Nanobody substitutions against the Bifidobacteriaceae toxin RelE

The starting design was a 117-residue nanobody (VHH) that could not be placed with confidence on its target, the addiction module toxin RelE from Bifidobacteriaceae. All structures, and all verdicts on whether binding rose, fell or held, came from computation rather than measurement.

Target sequence: MPKPPFYSPIYLRDVKKYKQKHYDIEQVINIVRLICNGADSRELATYRDHILKGSYKGVHELHVSADVLLLYQVKEDCIIFLRLGSHDDLF

Starting nanobody: EVQLVESGGGLVQPGGSLRLSCAASGGTSGDFIDGWFRQAPGKEREFVAAINILLGTTAYADSVKGRFTISADNSKNTAYLQMNSLKPEDTAVYYCAKLSDDVDLDWGQGTLVTVSS

The two are predicted to dock like this:
């Protein structure tokens, strides 16, 4: 069953920065849609989606493109989108 | 801490309309109500509608699309759910929700909507 997206305030600021740099945000929107509609592991494997460990337990890291990562969590009732950015910016 | 208070529930006939309100208080600047969920007796809580006023987007569960409309008034820290063409299966306790710490949703107390002849 599809889950609704919720966006952290930090994620929204991240998206705004990428829009100001003229990044193609439509890629991100399409991926968010796939995640919320319950895309299977085959579809998400194209983006090297995986679950982080340690202090980020339960957080997914997904590669929108070579230098742009999407961090999100899957909750019972929703998907929470946490961050969008380069590895250096996020970690 | 943000406190959420729902209001506007009640008894209404099938085909009728209700408008729910959710007010947020005790929060910081930029605290926005994110959406509505509902729970019918003996069922799991389910998503109804969401709004993100910063992105200008809304989302609805398939079961309510075309009948329910979510909106918000930023100046009052208030969100609304306009429910039209109500059906008996819409009978539930309606909860508003807010993402308060990037990890979890905070819920209000709920307001009961009963749709019955």
């Amino acid at each position: 069953m599809p889950k609704p997206p919720f966006y952290s305030p930090i994620y929204l600021r991240d998206v705004k920065k990428y829009k100001q740099k003229h990044y193609d945000i439509e890629q991100v929107i399409n991926i968010v849609r796939l995640i919320c509609n319950g895309a299977d592991s085959r579809e998400l494997a194209t983006y090297r989606d995986h679950i982080l460990k340690g202090s980020y337990k339960g957080v997914h890291e997904l590669h929108v493109s070579a230098d742009v990562l999407l961090l999100y969590q899957v909750k019972e009732d929703c998907i929470i989108f946490l961050r969008l950015g380069s590895h250096d910016d996020l970690f | 801490e943000v406190q959420l208070v729902e209001s506007g529930g009640g008894l209404v006939q099938p085909g009728g309309s209700l408008r729910l309100s959710c007010a947020a208080s005790g929060g910081t600047s930029g605290d926005f109500i994110d959406g509505w969920f509902r729970q019918a007796p003996g069922k799991e809580r389910e998503f109804v509608a969401a709004i993100n006023i910063l992105l200008g987007t809304t989302a609805y569960a398939d079961s309510v699309k075309g009948r329910f409309t979510i909106s918000a008034d930023n100046s009052k820290n208030t969100a609304y759910l306009q429910m039209n063409s109500l059906k008996p299966e819409d009978t539930a306790v309606y909860y508003c929700a807010k993402l308060s710490d990037d990890v979890d949703l905070d819920w209000g107390q709920g307001t009961l909507v009963t749709v019955s002849s």

Residues are numbered sequentially along each chain, not by an antibody scheme. Each design was made from, and compared with, the best one so far, called the incumbent.

Computationally, the binder carrying Leu105 to Asn in CDR3 bound less favorably than the starting design. The substitution traded a hydrophobic side chain for a polar one, but neither version had a reliable pose from which to read a cause.

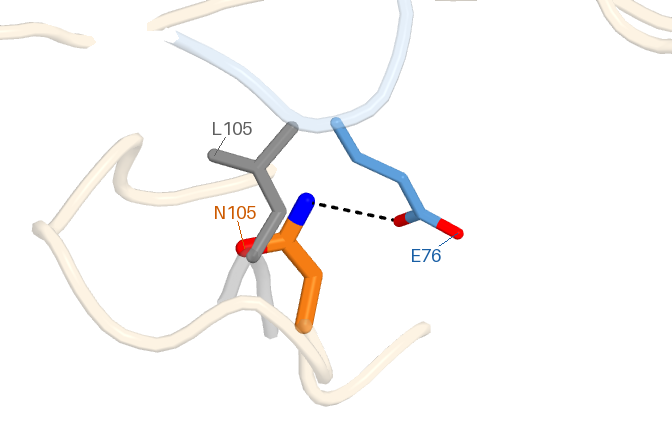
Leu105 to Asn near target Glu76, with the old binder laid onto the new pose, the old side chain gray, the new one orange and target residues blue. These views use one predicted model apiece and draw its polar contacts as dashes; the text follows the consensus of the predictions, so the two can differ.

Following Asp102 to Met, also in CDR3, the modelled complex showed impaired binding. Replacing the charge with a flexible hydrophobic group left the placement just as uncertain.

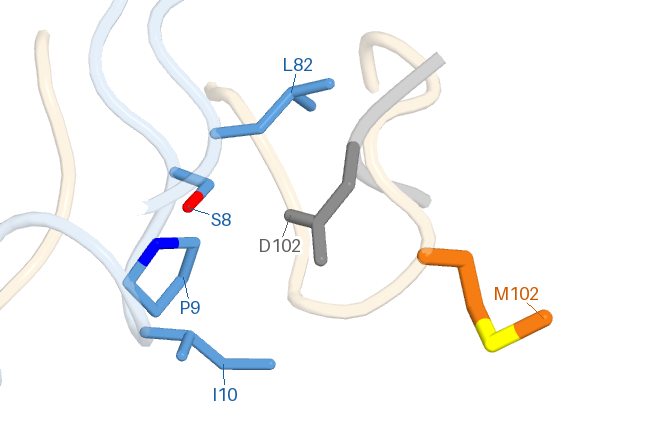
Asp102 to Met, with target Ser8, Pro9, Ile10 and Leu82.

The Asp34 to Met variant, altered in CDR1, was predicted to bind the target worse. Again there were no dependable contacts to interpret, and the starting design remained the incumbent.

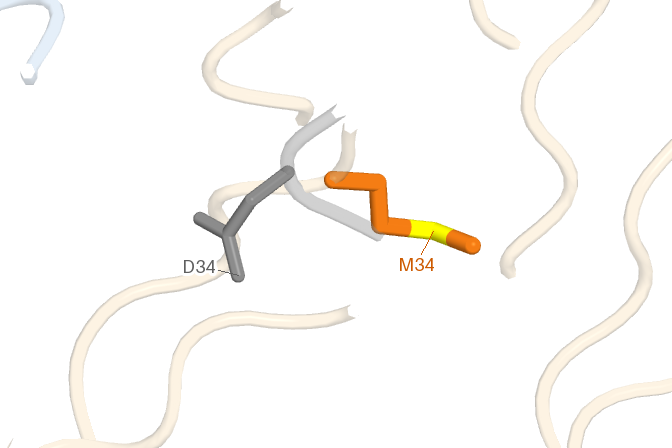
Asp34 to Met, with the old binder laid onto the new pose and no target residue close enough to draw.

Predicted binding strength with Leu99 to Val in CDR3 was higher than for the incumbent. The nanobody now had a defined position, with Val99 against the target's Phe6, Tyr7 and Ser8. Valine is shorter than leucine and favors an extended backbone, which may have let the loop lie close to this stretch of the target. Val99 was carried forward.

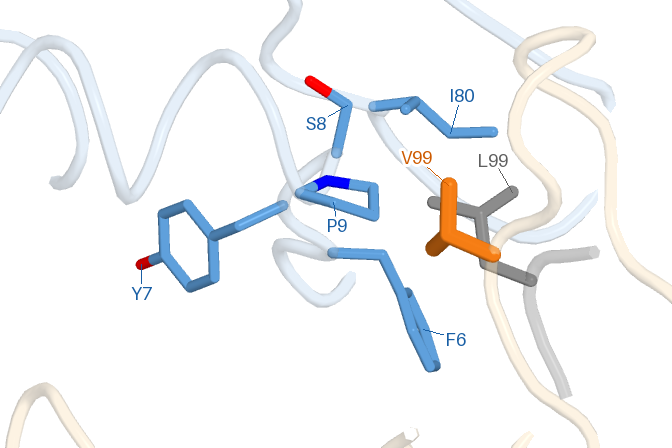
Leu99 to Val, with target Phe6, Tyr7, Ser8, Pro9 and Ile80.

With Asn52 to Asp in CDR2 and Asp104 to Thr in CDR3, the binder was expected to bind less tightly. Asn52 had rested against the target's Tyr7, while Asp104 had only grazed its Lys75 and Ile80. After the substitutions the pose became uncertain again. A negative charge beside the tyrosine ring may have been costly, though the paired change could equally have been responsible.

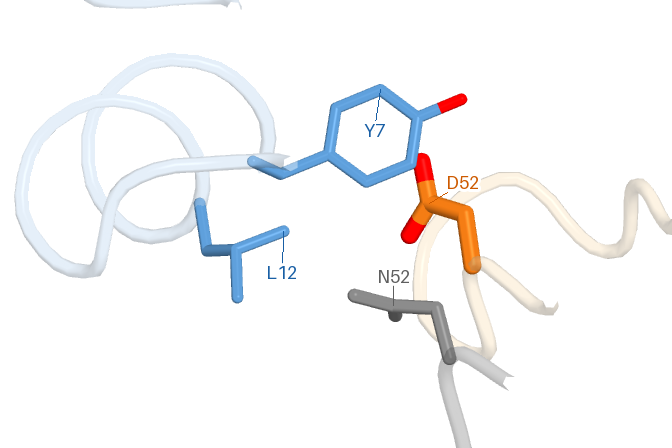
Asn52 to Asp, with target Tyr7 and Leu12.

The predicted affinity of the Ile33 to Ser variant was higher than the incumbent's. In CDR1, Ile33 had made no lasting contact, whereas Ser33 met the target's Phe6 and hydrogen-bonded to the backbone of its Tyr7. The binder's Asp34 and Phe47 lost their packing with Phe6, but its Glu44 also moved away from the like-charged target Glu76. A small side chain plausibly allowed a closer approach, and this design became the incumbent.

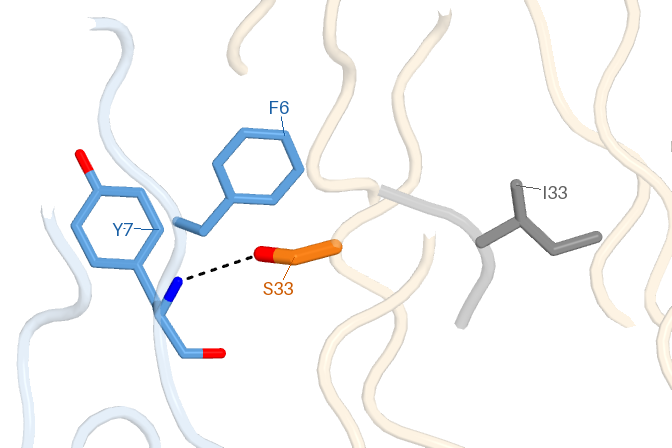
Ile33 to Ser, with target Phe6 and Tyr7 and the old binder laid onto the new pose.

Computationally, the binder carrying Ser100 to Gly bound comparably to the incumbent. Neither residue at this CDR3 position held a steady contact. The bond from Ser33 to the target's Tyr7 backbone disappeared without evident cost, suggesting that it was dispensable. Ser100 stayed.

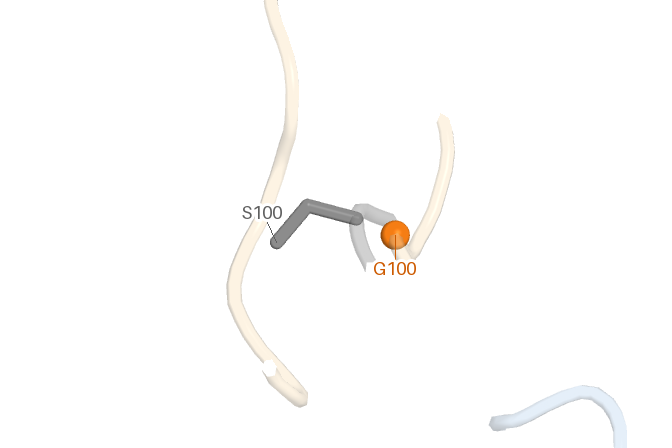
Ser100 to Gly, with no target residue close enough to draw.

Following Asn52 to Ala and Val103 to Asp, the modelled complex showed greatly improved binding. Ala52 kept the contact with the target's Tyr7, so that contact needed no amide. In CDR3, Val103 had lain against the target's Ile80 and Leu82; Asp103 kept Leu82 and hydrogen-bonded through its own backbone to target Gln73.

The interface also shifted toward the target's helix. The binder's Asp31 gained a salt bridge with Lys16 and its Leu54 settled against Val15 and Lys16, while Ser33 let go of Phe6 and Tyr7, and Leu55 of Leu12. This reseating may explain the gain, which could not be divided between the substitutions. Both were carried forward.

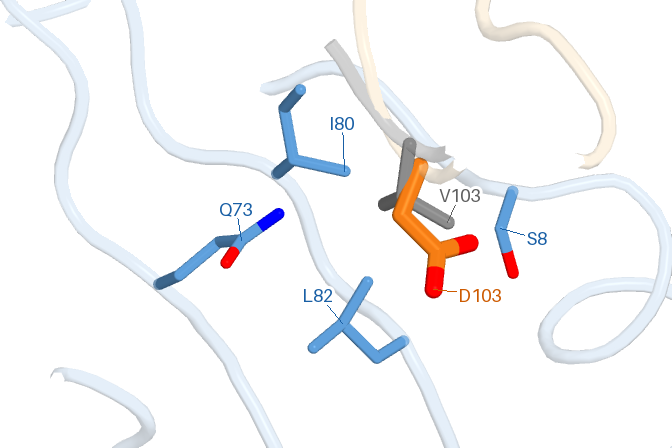
Val103 to Asp, with target Ser8, Gln73, Ile80 and Leu82.

The variant with Leu54 to Arg and Val99 to Asn was predicted to bind the target worse. In CDR2, Leu54 had covered the target's Leu12, Val15, Lys16 and Lys19, with its backbone bonded to Lys19. Arg54 retained only the Leu12 packing and brought a positive charge close to Lys16, and the Asp31 salt bridge was lost. Asn99 gained a hydrogen bond to the backbone of target Ser8 but gave up Ile80. Charge repulsion and poorer hydrophobic packing were both plausible causes, and new CDR1 contacts did not compensate.

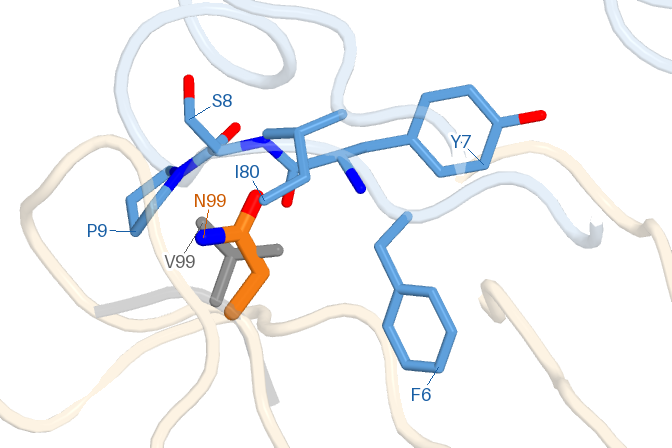
Val99 to Asn, with target Phe6, Tyr7, Ser8, Pro9 and Ile80.

Predicted binding strength with Gly35 to Arg was far lower than for the incumbent. Gly35, at the end of CDR1, had just brushed the target's Phe6, and with arginine there the binder no longer had a reliable pose. The long, charged side chain probably took up space that the target's ring needed.

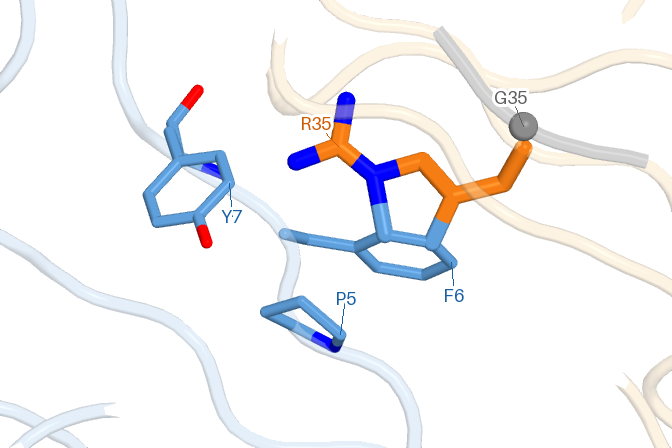
Gly35 to Arg, with target Pro5, Phe6 and Tyr7.

With Phe32 to Val and Asp34 to Met, the binder was expected to bind more tightly. The contacts did not explain this: position 32 had no steady partner before or after, and position 34 only skimmed the target's Phe6 in both versions. An effect on the shape of CDR1 was possible. Met34 alone had scored worse in the starting design, so either its partner or the changed background mattered. The pair entered the incumbent.

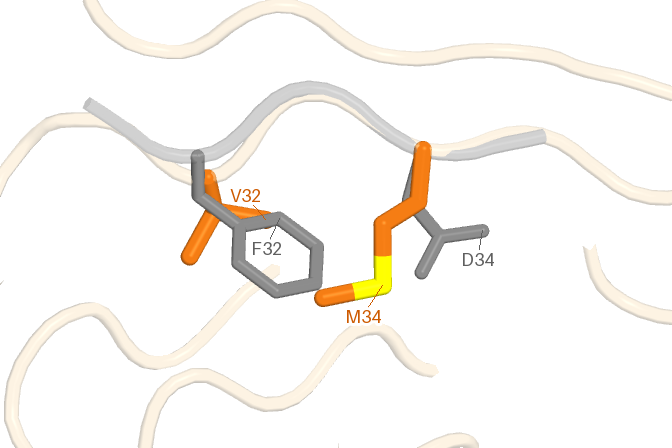
Asp34 to Met and Phe32 to Val, with no target residue close enough to draw.

The predicted affinity of the variant with Asp31 to Thr and Val99 to Phe was far lower than the incumbent's. Thr31 touched the target's Leu12 but could not replace the salt bridge to Lys16. Phe99 reached target Leu82 while losing Phe6, as did the framework residue Phe47. The larger ring may have displaced the binder from Phe6, although its effect could not be separated from that of the missing charge.

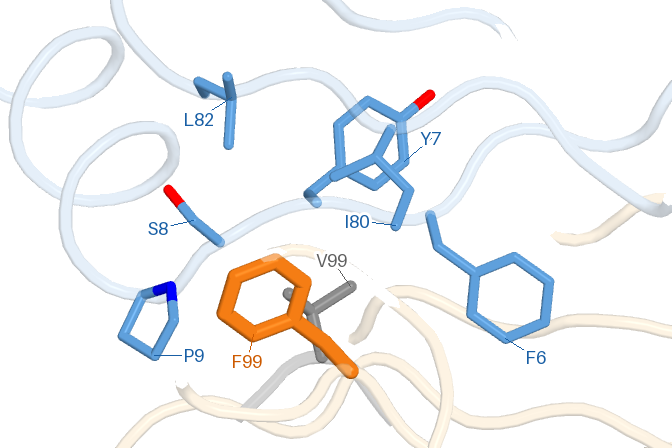
Val99 to Phe, with target Phe6, Tyr7, Ser8, Pro9, Ile80 and Leu82.

Computationally, the binder carrying Thr57 to Ile in CDR2 and Leu105 to Ile bound less favorably than the incumbent. Ile57 met the target's Ile29 as threonine had. Ile105 kept leucine's contacts with target Phe6 and Cys78 and added Ile80, and the binder's Leu55 regained target Leu12. These contacts gave no reason for the decline, but they showed that touching more residues need not help.

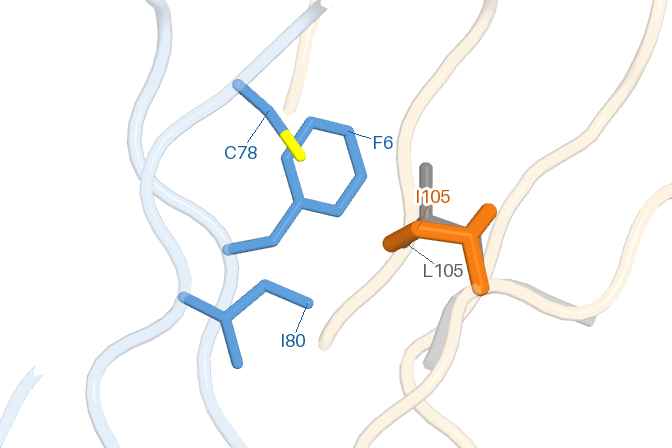
Leu105 to Ile, with target Phe6, Cys78 and Ile80.

Following Leu54 to Gln and Leu105 to Trp, the modelled complex showed impaired binding. Gln54 kept its backbone bond to the target's Lys19 and added a hydrogen bond to the backbone of Leu12, but it no longer covered Val15 and Lys16. Trp105 held target Phe6 and Cys78 and extended to Ile80. Despite some gains elsewhere, Asp31 lost its salt bridge, Val99 left target Phe6 and the framework's Phe37 left target Asp77. A polar residue on the helix, extra bulk beside Phe6, or both may have unsettled the fit.

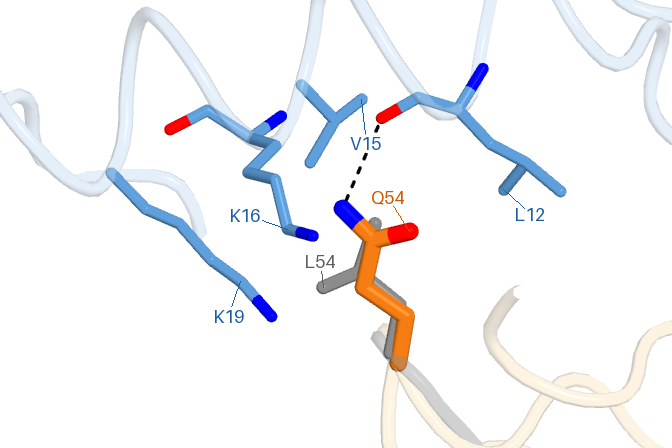
Leu54 to Gln, with target Leu12, Val15, Lys16 and Lys19.

The Ser100 to Asp variant was predicted to bind the target about as well as the incumbent. Both side chains made only glancing contact with the target's Pro9, consistent with a position at the interface's edge. The substitution was not kept.

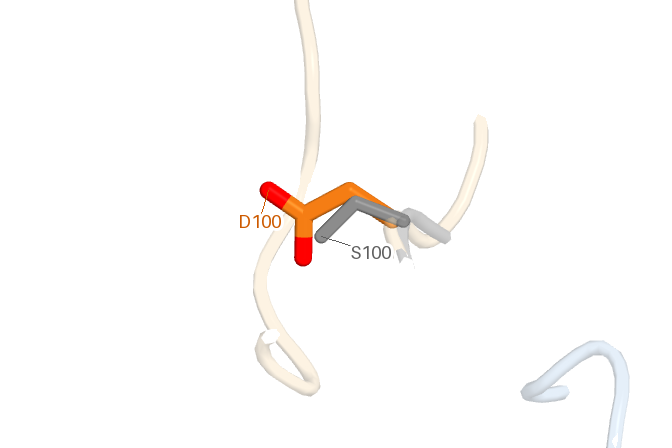
Ser100 to Asp, with no target residue close enough to draw.

Predicted binding strength with Ser33 to Thr and Ser100 to Arg was far lower than for the incumbent. Ser33 had by then only lightly touched the target's Tyr7 and Leu12, whereas Thr33 pressed against Phe6 and bonded to the Tyr7 backbone. Arg100 still only grazed target Pro9. Meanwhile the binder lost the Asp31 salt bridge, Phe47's contact with Phe6 and Leu54's with Val15. Threonine's extra methyl may have tilted the binder off the helix, or arginine may have suited the lysine-bearing surface poorly.

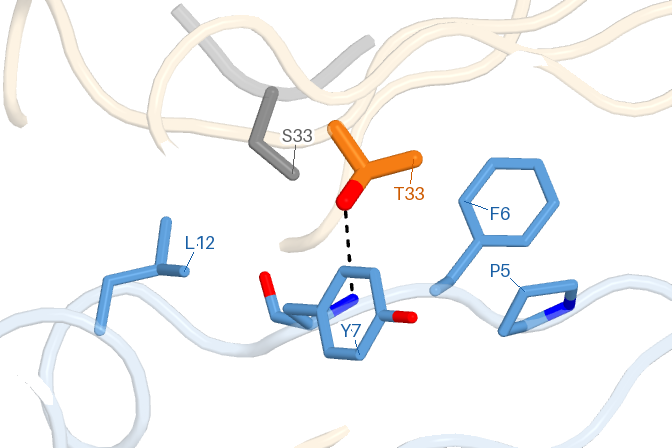
Ser33 to Thr, with target Pro5, Phe6, Tyr7 and Leu12.

The best design overall carried Phe32 to Val, Ile33 to Ser, Asp34 to Met, Asn52 to Ala, Leu99 to Val and Val103 to Asp. It had a confidently modelled interface and was predicted to bind far better than the start.

Its sequence: EVQLVESGGGLVQPGGSLRLSCAASGGTSGDVSMGWFRQAPGKEREFVAAIAILLGTTAYADSVKGRFTISADNSKNTAYLQMNSLKPEDTAVYYCAKVSDDDDLDWGQGTLVTVSS

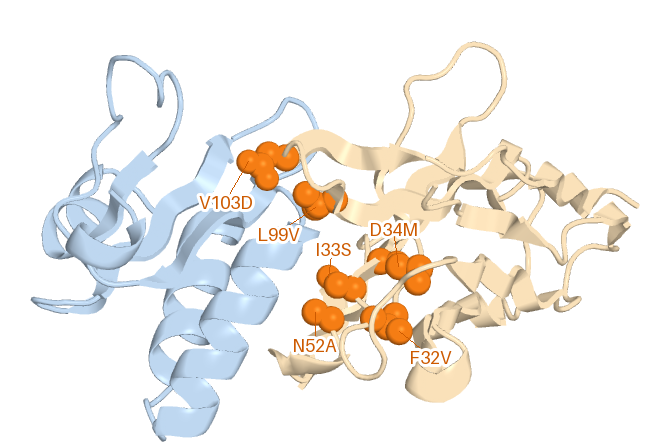
The whole final complex, with the target pale blue, the binder pale orange and side chains that differ from the start as orange spheres.

The predictions favored a binder that gripped both the target's Phe6–Tyr7 strand and the helix after it. Hydrophobic side chains surrounded Phe6: Phe37 and Phe47 from the framework, Leu105, and a compact Val99 that also reached Tyr7, Ser8, Pro9 and Ile80. A small Ala52 and Leu55 met Tyr7. On the helix, the preferred combination was an aliphatic Leu54 across Leu12, Val15 and Lys16, with its backbone bonded to Lys19, and an acidic Asp31 paired with Lys16. The binder's Thr57 against Ile29 and Asp103 against Leu82 completed the interface.

The predictions also favored keeping Gly35 and a small residue at binder position 33, while position 100 tolerated glycine, serine or aspartate. The clearest thing to avoid was a bulky, charged residue at 35. On the weaker evidence of paired substitutions, they also argued against a positive or polar residue at 54, a polar or aromatic one at 99, and giving up the Lys16 salt bridge for new contacts elsewhere.